Scientist: The target is an Actinomycetes protein annotated as glutamyl-tRNA amidotransferase, possibly just one domain of it.

Target: MSELKNKIREDMKAAMKAKEKERLGAIRMLLAAIQTEETSGTKHELTDEDVLKVVAREIKKRRESAEIYQENGRDDLAQAELAEVAVLEDYQPAQLSDDELNLLVDEAIAETGATSMKEMGQVMKVATEKAAGQADGKRLSEAVKARLG

Starting antibody Fv: VH: DVQLQESGPSLVKPSQTLSLTCSVTGDSITIEFWSWIRKFPGNRLEYMGYVFDDGDYDYNPSLKSRISITRDTSKNQYYLDLNSVTTEDTATYYCANDFLDYWGQGTLVTVSA VL: DIVLTQSPATLSVTPGNSVSLSCRASQSVSRNLHWYQQKSHESPRLLIKYGKELDSGIPSRFSGSGSGTDFTLSINSVETEDFGMYFCQQARWTLYTFGGGTKLEIK

The two are predicted to dock like this:
């Protein structure tokens, strides 16, 4: 079993004992998403890397919902979604600053030898590996496009 | 997969203690706590409370003075005790897991003189 | 405490028609809302988790929508096997609560 999954399970138990309503709801949804991933298609155990991908996906879903709520004048619901994001972010590595991201992308471009958008896929593969979960794919792709485009 | 089955008396007299057992078989290693739920005549569901394998618990405030949920992890059994029952405690009682995706078959308990 | 109000209490439908069932929470549960079906003499069966995710083995004619306080369970082209009770349940808090149920019956 993934060490990260075990930590998330222990945090759920702790949140229940401490009666931490908001934190518990977010953690439960994360564990359910992990279990769904483990049983979708061919049943398999998730690695720590797999769990990190689920965490990133669940954060992205909530940020997108918050944007929709804000667009519809429901700032109260948007803030609830963002509060859950804050809980889930505890399970991500520290995120790169814009300066760190740009340096990382420059290194990926140099390593691949890319000169144009034709090599975008190669650059993205290297940049994603270097980021190690510290930047989402949209943020990475925008930085790569800005430098190759 | 996990299977749950409730057992205990189907008839209890007023003022007595209702005692039920939930027996769990199958793979329960990922389940963190166990739940008791009841359904009244008229189809209203009430969550009664839960217990962790380490014995930590919480109970519905409406029942806190009368309810006890305990376990024997060596037997994979979970217990409900409801004290001082009245006819209003007549219900079908279910045990379930932490996310309520596995339920026992339910056992009807009638409280009457 | 979070109160879940389901409407209508009873819904009569001719098989083949589509229906929607409502669940309204007294305060936001975000996406921590589940839907259950219970037929006579059976245990509750999980249909929809987290507002919209079908549980394994649930037919695609069932769908869920909503977040926060207002949730809907939809059944496209109701089949005779779908008649029974439908409950919503919140999981935002450790002590879960259930809605009062909607009875789906043949018209």
């Amino acid at each position: 079993m993934s060490e990260l999954k075990n930590k998330i399970r222990e945090d759920m138990k702790a949140a229940m004992k401490a009666k931490e309503k908001e934190r518990l709801g977010a953690i439960r949804m994360l564990l359910a998403a992990i279990q769904t991933e483990e049983t979708s298609g061919t049943k398999h155990e998730l690695t720590d890397e797999d769990v990190l991908k689920v965490v990133a996906r669940e954060i992205k879903k909530r940020r997108e919902s918050a944007e929709i709520y804000q667009e519809n004048g429901r700032d109260d619901l948007a803030q609830a979604e963002l509060a859950e994001v804050a809980v889930l972010e505890d399970y991500q590595p520290a995120q790169l600053s814009d300066d760190e991201l740009n340096l990382l992308v420059d290194e990926a471009i140099a390593e691949t030898g890319a000169t144009s958008m034709k090599e975008m896929g190669q650059v993205m593969k290297v940049a994603t590996e270097k980021a190690a979960g510290q930047a989402d794919g949209k943020r990475l792709s925008e930085a790569v496009k800005a430098r190759l485009g | 997969d996990v299977q749950l089955q409730e057992s205990g008396p189907s008839l209890v007299k007023p003022s007595q203690t209702l005692s039920l057992t939930c027996s769990v078989t199958g793979d329960s290693i990922t389940i963190e706590f166990w739940s008791w739920i009841r359904k009244f005549p008229g189809n209203r569901l009430e969550y009664m409370g839960y217990v962790f394998d380490d014995g930590d618990y919480d109970y519905n405030p409406s029942l806190k003075s009368r309810i006890s949920i305990t376990r024997d992890t060596s037997k994979n059994q979970y217990y409900l005790d409801l004290n001082s029952v009245t006819t209003e405690d007549t219900a079908t009682y279910y045990c379930a897991n932490d996310f309520l995706d596995y339920w026992g078959q339910g056992t009807l308990v009638t409280v009457s003189a | 405490d979070i109160v879940l109000t389901q409407s209508p209490a009873t819904l009569s439908v001719t098989p083949g028609n589509s229906v929607s069932l409502s669940c309204r929470a007294s305060q936001s549960v975000s996406r921590n809302l589940h839907w259950y079906q219970q037929k006579s003499h059976e245990s509750p069966r999980l249909l929809i988790k987290y507002g919209k995710e079908l549980d394994s083995g649930i037919p695609s004619r069932f769908s869920g929508s909503g977040s926060g306080t207002d949730f809907t369970l939809s059944i496209n082209s109701v089949e005779t096997e779908d008649f029974g009770m439908y409950f919503c349940q919140q999981a935002r808090w450790t002590l879960y609560t259930f809605g009062g149920g909607t009875k789906l019956e043949i018209k």

Where is the site?

Colleague: On a mostly helical surface rich in lysine, arginine and methionine. Numbering is sequential along each chain; I call antibody residues heavy or light, and the rest are the target's. Every structure and effect here is computed, with no experimental confirmation.

Scientist: What would you expect heavy p.Glu32Ile to do to binding?

Colleague: Probably strengthen it greatly, so this becomes the working design. The glutamate forms salt bridges with Arg9 and Lys13 and touches Met12; isoleucine rests against all three. Arginine and lysine have long hydrocarbon stems, which with methionine may favor a nonpolar partner. Heavy Asp54 also picks up the bridge to Lys13.

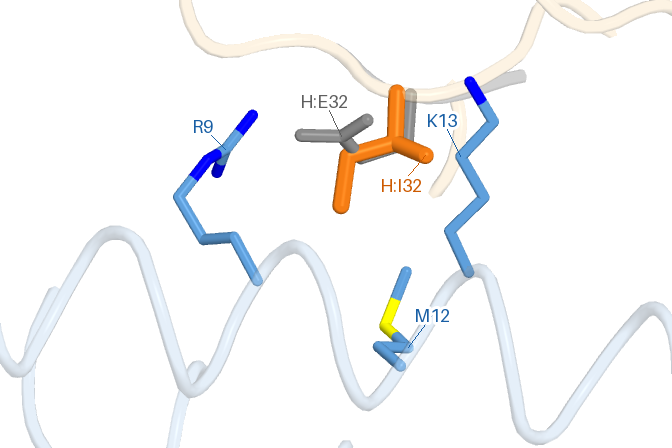
Heavy p.Glu32Ile beside Arg9, Met12 and Lys13, with the old side chain gray, the new one orange and target residues blue. Dashes in these pictures mark polar contacts in a single prediction; only those that persist from model to model count as bonds in the text.

Scientist: Tighter or looser after heavy p.Ile31Trp, heavy p.Asp54Gln and light p.Lys49Tyr?

Colleague: Far looser, by prediction. Heavy Ile31 only grazes Arg9, but heavy Asp54 bridges Lys13 and Lys17, and light Lys49 hydrogen-bonds to Thr36. Neutral glutamine cannot form those bridges, though this candidate has no reliable placement, so the cause is uncertain.

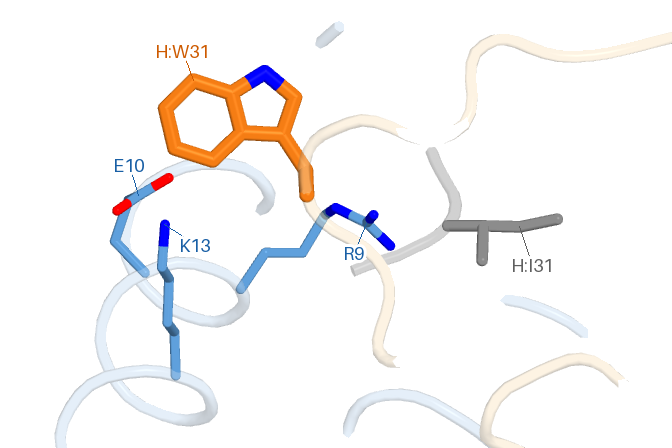
Heavy p.Ile31Trp, laid onto the earlier pose, near Arg9, Glu10 and Lys13.

Scientist: Say we make heavy p.Ile31Thr, light p.Arg31Ile and light p.Asn32Lys. Gain, loss or no real change?

Colleague: A large predicted loss, again without a trustworthy pose. Heavy Ile31 and light Asn32 make only marginal contact, whereas light Arg31 pairs with Glu81 and Glu84. Removing its charge is a plausible cause.

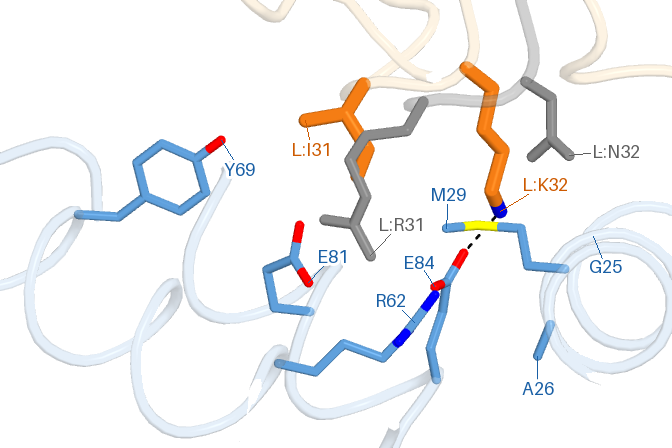
Light p.Arg31Ile and p.Asn32Lys near Gly25, Met29, Glu81 and Glu84.

Scientist: Does the antibody attach better after heavy p.Thr30Glu and light p.Arg31Lys?

Colleague: No, about as before in the model, so neither is kept. Heavy Glu30 retains the backbone hydrogen bond to Arg9 and bridges Lys5, but approaches the like-charged Glu38. Light Lys31 keeps both glutamate partners and touches Met29. Contacts to Lys13 and Thr36 lapse elsewhere, perhaps offsetting the additions.

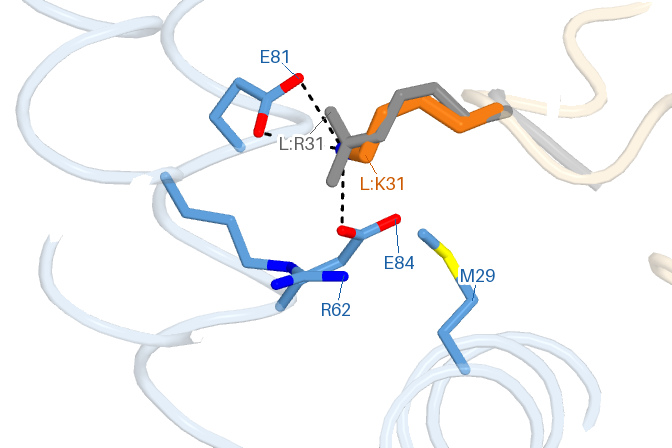
Light p.Arg31Lys among Met29, Arg62, Glu81 and Glu84.

Scientist: Do heavy p.Ile32Val and heavy p.Tyr50Ser make a stronger or weaker binder?

Colleague: A much weaker one is predicted, with no dependable pose. Both shrink side chains that cover methionines: heavy Ile32 on Met12 and heavy Tyr50 on Met16. Lost nonpolar contact may be responsible.

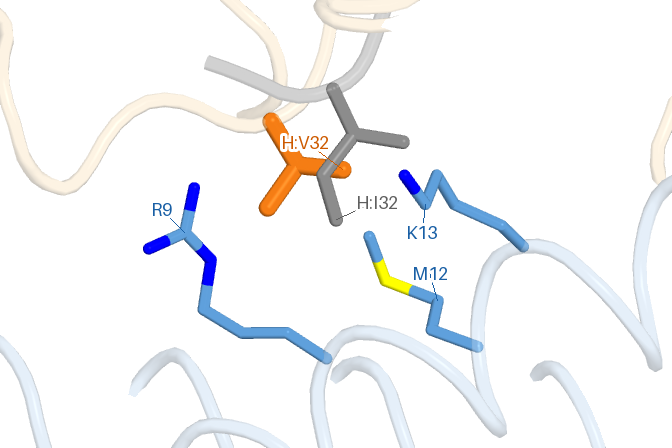
Heavy p.Ile32Val beside Arg9, Met12 and Lys13.

Scientist: What do you expect from heavy p.Thr30Asp with heavy p.Asp56Tyr?

Colleague: Probably stronger binding, and both join the working design. Heavy Asp30 keeps the backbone bond to Arg9 and bridges Lys5, despite nearby Glu38. Heavy Tyr56 gives up a bridge to Lys17 but still lies against it, and heavy Asp27 gains one to Lys43. The earlier glutamate also reached Lys5 without a net gain, so that bridge alone may not explain this.

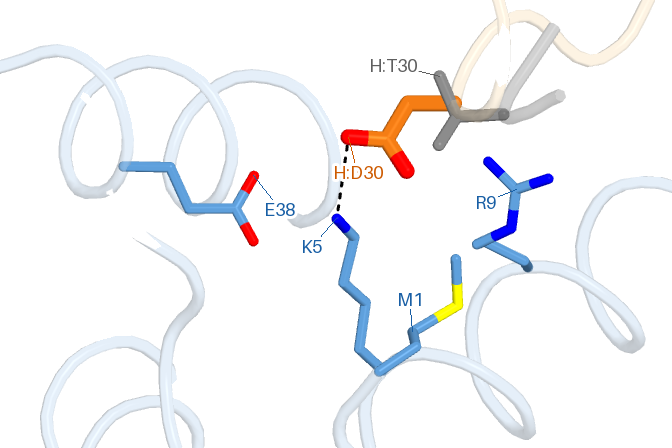
Heavy p.Thr30Asp near Met1, Lys5, Arg9 and Glu38.

Scientist: Tighter or looser with light p.Arg31Lys alone?

Colleague: Neither, really, by prediction, so arginine stays. Here it bridges only Glu81; lysine adds Glu84 and Met29, while light Ser30 loses its hydrogen bond to Glu84. Either positive side chain seems to serve.

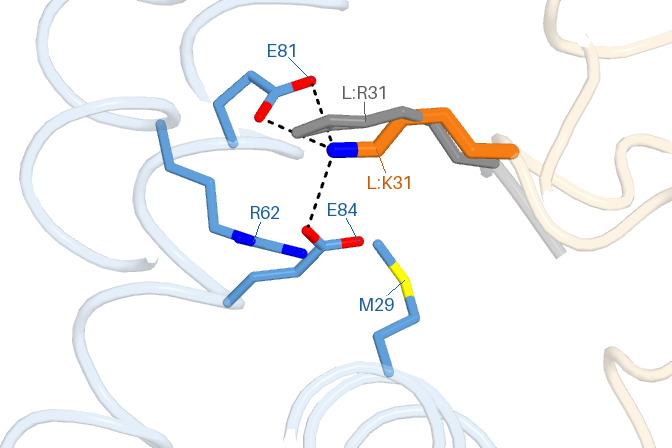
Light p.Arg31Lys near Met29, Arg62, Glu81 and Glu84.

Scientist: Say we combine heavy p.Asp98Glu, light p.Arg31Lys and light p.Asn32Tyr. Gain or loss?

Colleague: A predicted gain, and all three carry forward. Light Asn32 only brushes Gly25 and Met29; tyrosine settles against Gly25, where the lack of a side chain leaves room for a ring, and hydrogen-bonds to Glu84. Light Lys31 behaves as before. Heavy position 98 has no stable target contact either way, yet heavy Asp53 gains bridges to Arg9 and Lys13. The tyrosine is an appealing explanation, but its effect is not isolated.

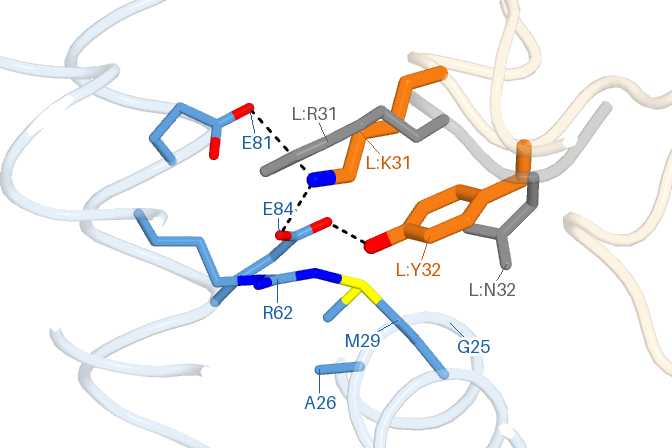
Light p.Arg31Lys and p.Asn32Tyr near Gly25, Met29, Glu81 and Glu84.

Scientist: Does it attach better after heavy p.Asp30Trp and heavy p.Phe99Tyr?

Colleague: No, it is modelled to attach less well. Tryptophan touches Met1 and Glu45 but forfeits the Lys5 bridge. Heavy Tyr99 stays on Leu31 and Ala32 while trading Gln35 for Arg28, and heavy Asp101 loses its hydrogen bond to Gln35. Either polar loss could matter.

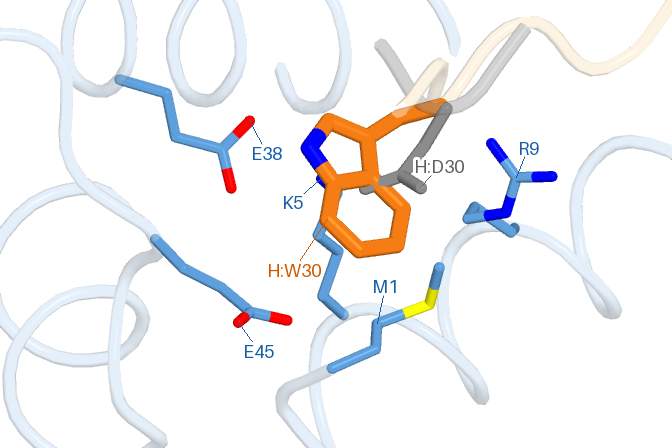
Heavy p.Asp30Trp near Met1, Lys5, Arg9 and Glu45.

Scientist: Is the light p.Lys31Tyr candidate stronger or weaker than the working design?

Colleague: Weaker, as computed. Tyrosine touches Ala80 but abandons Met29 and the bridges to Glu81 and Glu84. This lone substitution suggests that a positive charge is worthwhile here, even beside Arg62.

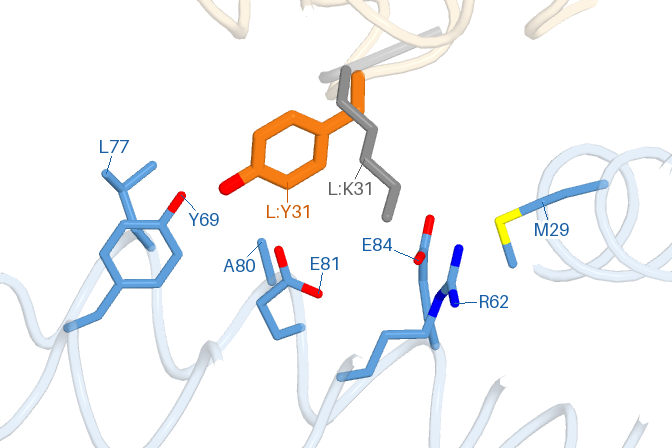
Light p.Lys31Tyr near Met29, Ala80, Glu81 and Glu84.

Scientist: What should light p.Glu53Tyr and light p.Trp93Gln do?

Colleague: Probably nothing, and they are left out. Light position 53 goes from skimming Lys61 to no lasting contact. Light Gln93 loses the ring's contact with Lys21 but preserves the backbone hydrogen bond to Arg28, which may be what counts.

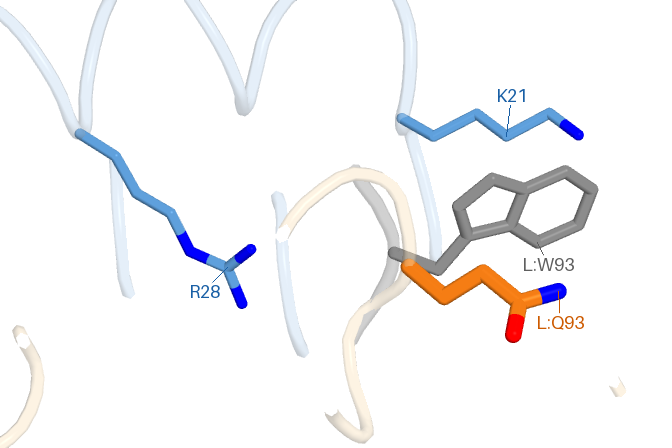
Light p.Trp93Gln beside Lys21 and Arg28.

Scientist: Tighter or looser after heavy p.Asp30Tyr and heavy p.Tyr56Lys?

Colleague: Much looser, the prediction says. Heavy Tyr30 leans on Glu38, losing both the Lys5 bridge and the backbone bond to Arg9. Heavy Lys56 still touches Lys17, but sets positive against positive. Both could contribute.

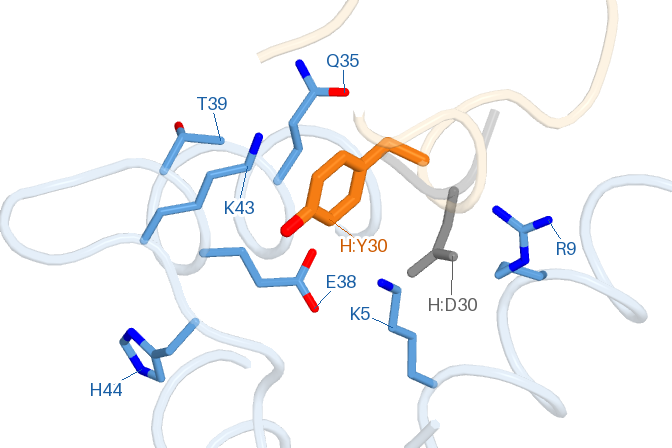
Heavy p.Asp30Tyr near Lys5, Arg9 and Glu38.

Scientist: Say we introduce heavy p.Ile31Asp and light p.Tyr32Ala. Gain or loss?

Colleague: A computed loss. Heavy position 31 stays at the fringe of Arg9, while light Ala32 reaches neither Gly25 nor Glu84. That fits a useful role for the tyrosine, although heavy Asp53 also loses its Arg9 bridge.

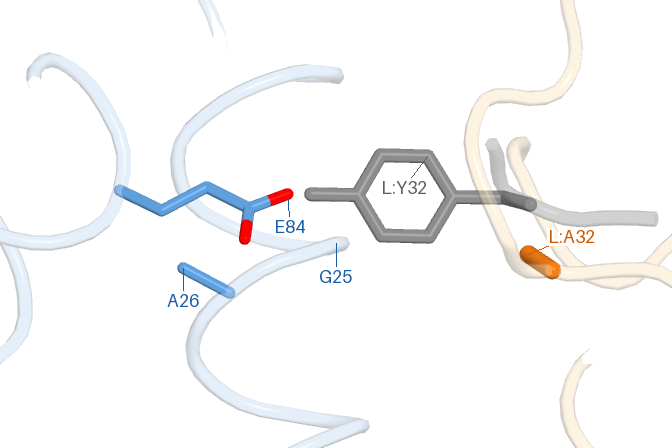
Light p.Tyr32Ala near Gly25, Ala26 and Glu84.

Scientist: Does heavy p.Tyr102Phe improve attachment?

Colleague: No, it is expected to hold about as before, so tyrosine stays. Tyrosine skims Gln35 and Thr39, phenylalanine only Gln35; the hydroxyl seems dispensable.

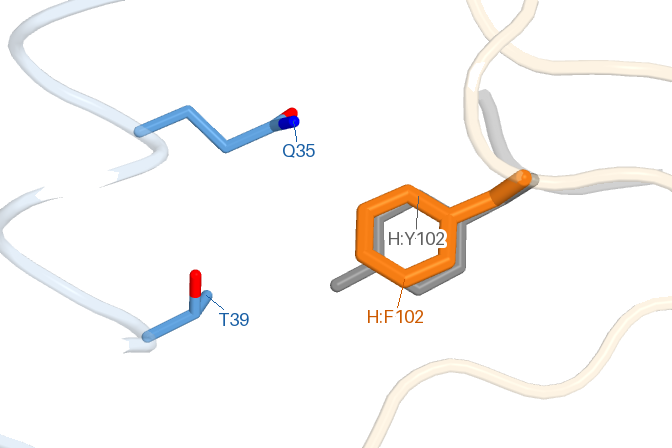
Heavy p.Tyr102Phe near Gln35 and Thr39.

Scientist: Stronger or weaker with heavy p.Ile32Glu, heavy p.Tyr102Phe and light p.Tyr32Phe?

Colleague: Far weaker in the prediction. Heavy Glu32 regains its bridges to Arg9 and Lys13 but sits near Glu10, and heavy Asp30 and Asp53 lose their bonds to Arg9. Light Phe32 touches Gly25 and Met29 but cannot hydrogen-bond to Glu84. Heavy Phe102 remains peripheral. The earlier single substitution at heavy 32 points toward the glutamate, though the missing light-chain hydroxyl may contribute.

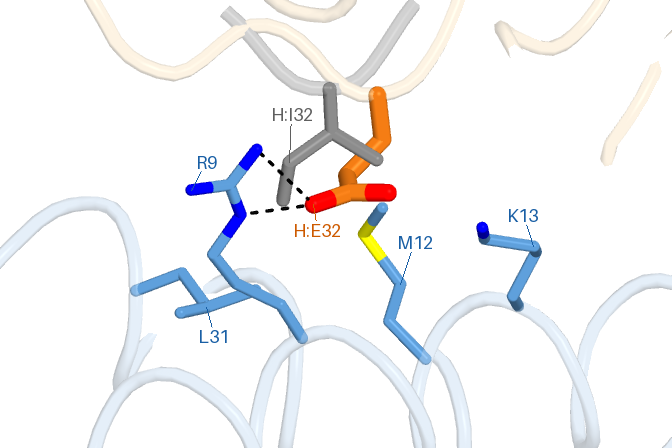
Heavy p.Ile32Glu near Arg9, Met12, Lys13 and Leu31.

Scientist: Which design is best overall?

Colleague: The one carrying heavy Asp30, Ile32, Tyr56 and Glu98 with light Lys31 and Tyr32. It is predicted to bind far better than the start, with a confidently modelled interface.

Final design: VH: DVQLQESGPSLVKPSQTLSLTCSVTGDSIDIIFWSWIRKFPGNRLEYMGYVFDDGYYDYNPSLKSRISITRDTSKNQYYLDLNSVTTEDTATYYCANEFLDYWGQGTLVTVSA VL: DIVLTQSPATLSVTPGNSVSLSCRASQSVSKYLHWYQQKSHESPRLLIKYGKELDSGIPSRFSGSGSGTDFTLSINSVETEDFGMYFCQQARWTLYTFGGGTKLEIK

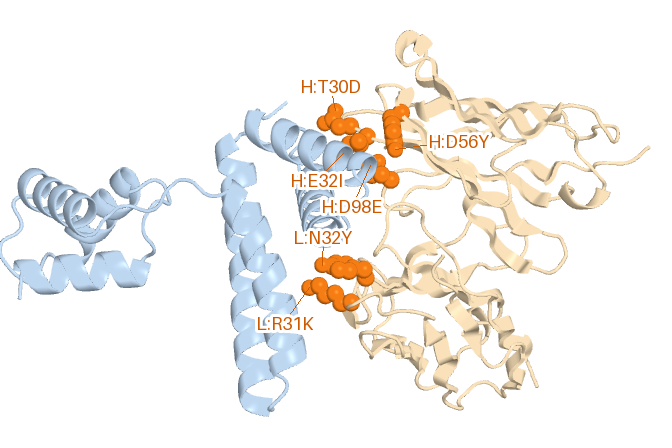
The final complex, target pale blue and antibody pale orange, with side chains that differ from the start as orange spheres.

Scientist: What does this target want from a binder?

Colleague: The predictions most clearly favor nonpolar isoleucine at heavy 32, against Arg9, Met12 and Lys13, and a positive side chain at light 31, facing Glu81 and Glu84. From combined substitutions, they also favor aspartate at heavy 30 and tyrosines at heavy 56 and light 32.

The modelled interface further relies on heavy aromatics 33, 50 and 52 over Met16, heavy aspartates 53, 54 and 58 along Arg9, Lys13, Lys17 and Lys19, and light 91 and 93 making backbone bonds to Arg28.

The predictions argue against glutamate at heavy 32 and an uncharged light 31. Less certainly, they discourage bulky rings at heavy 30, a positive charge facing Lys17, and shrinking the side chains that cover the methionines or Gly25.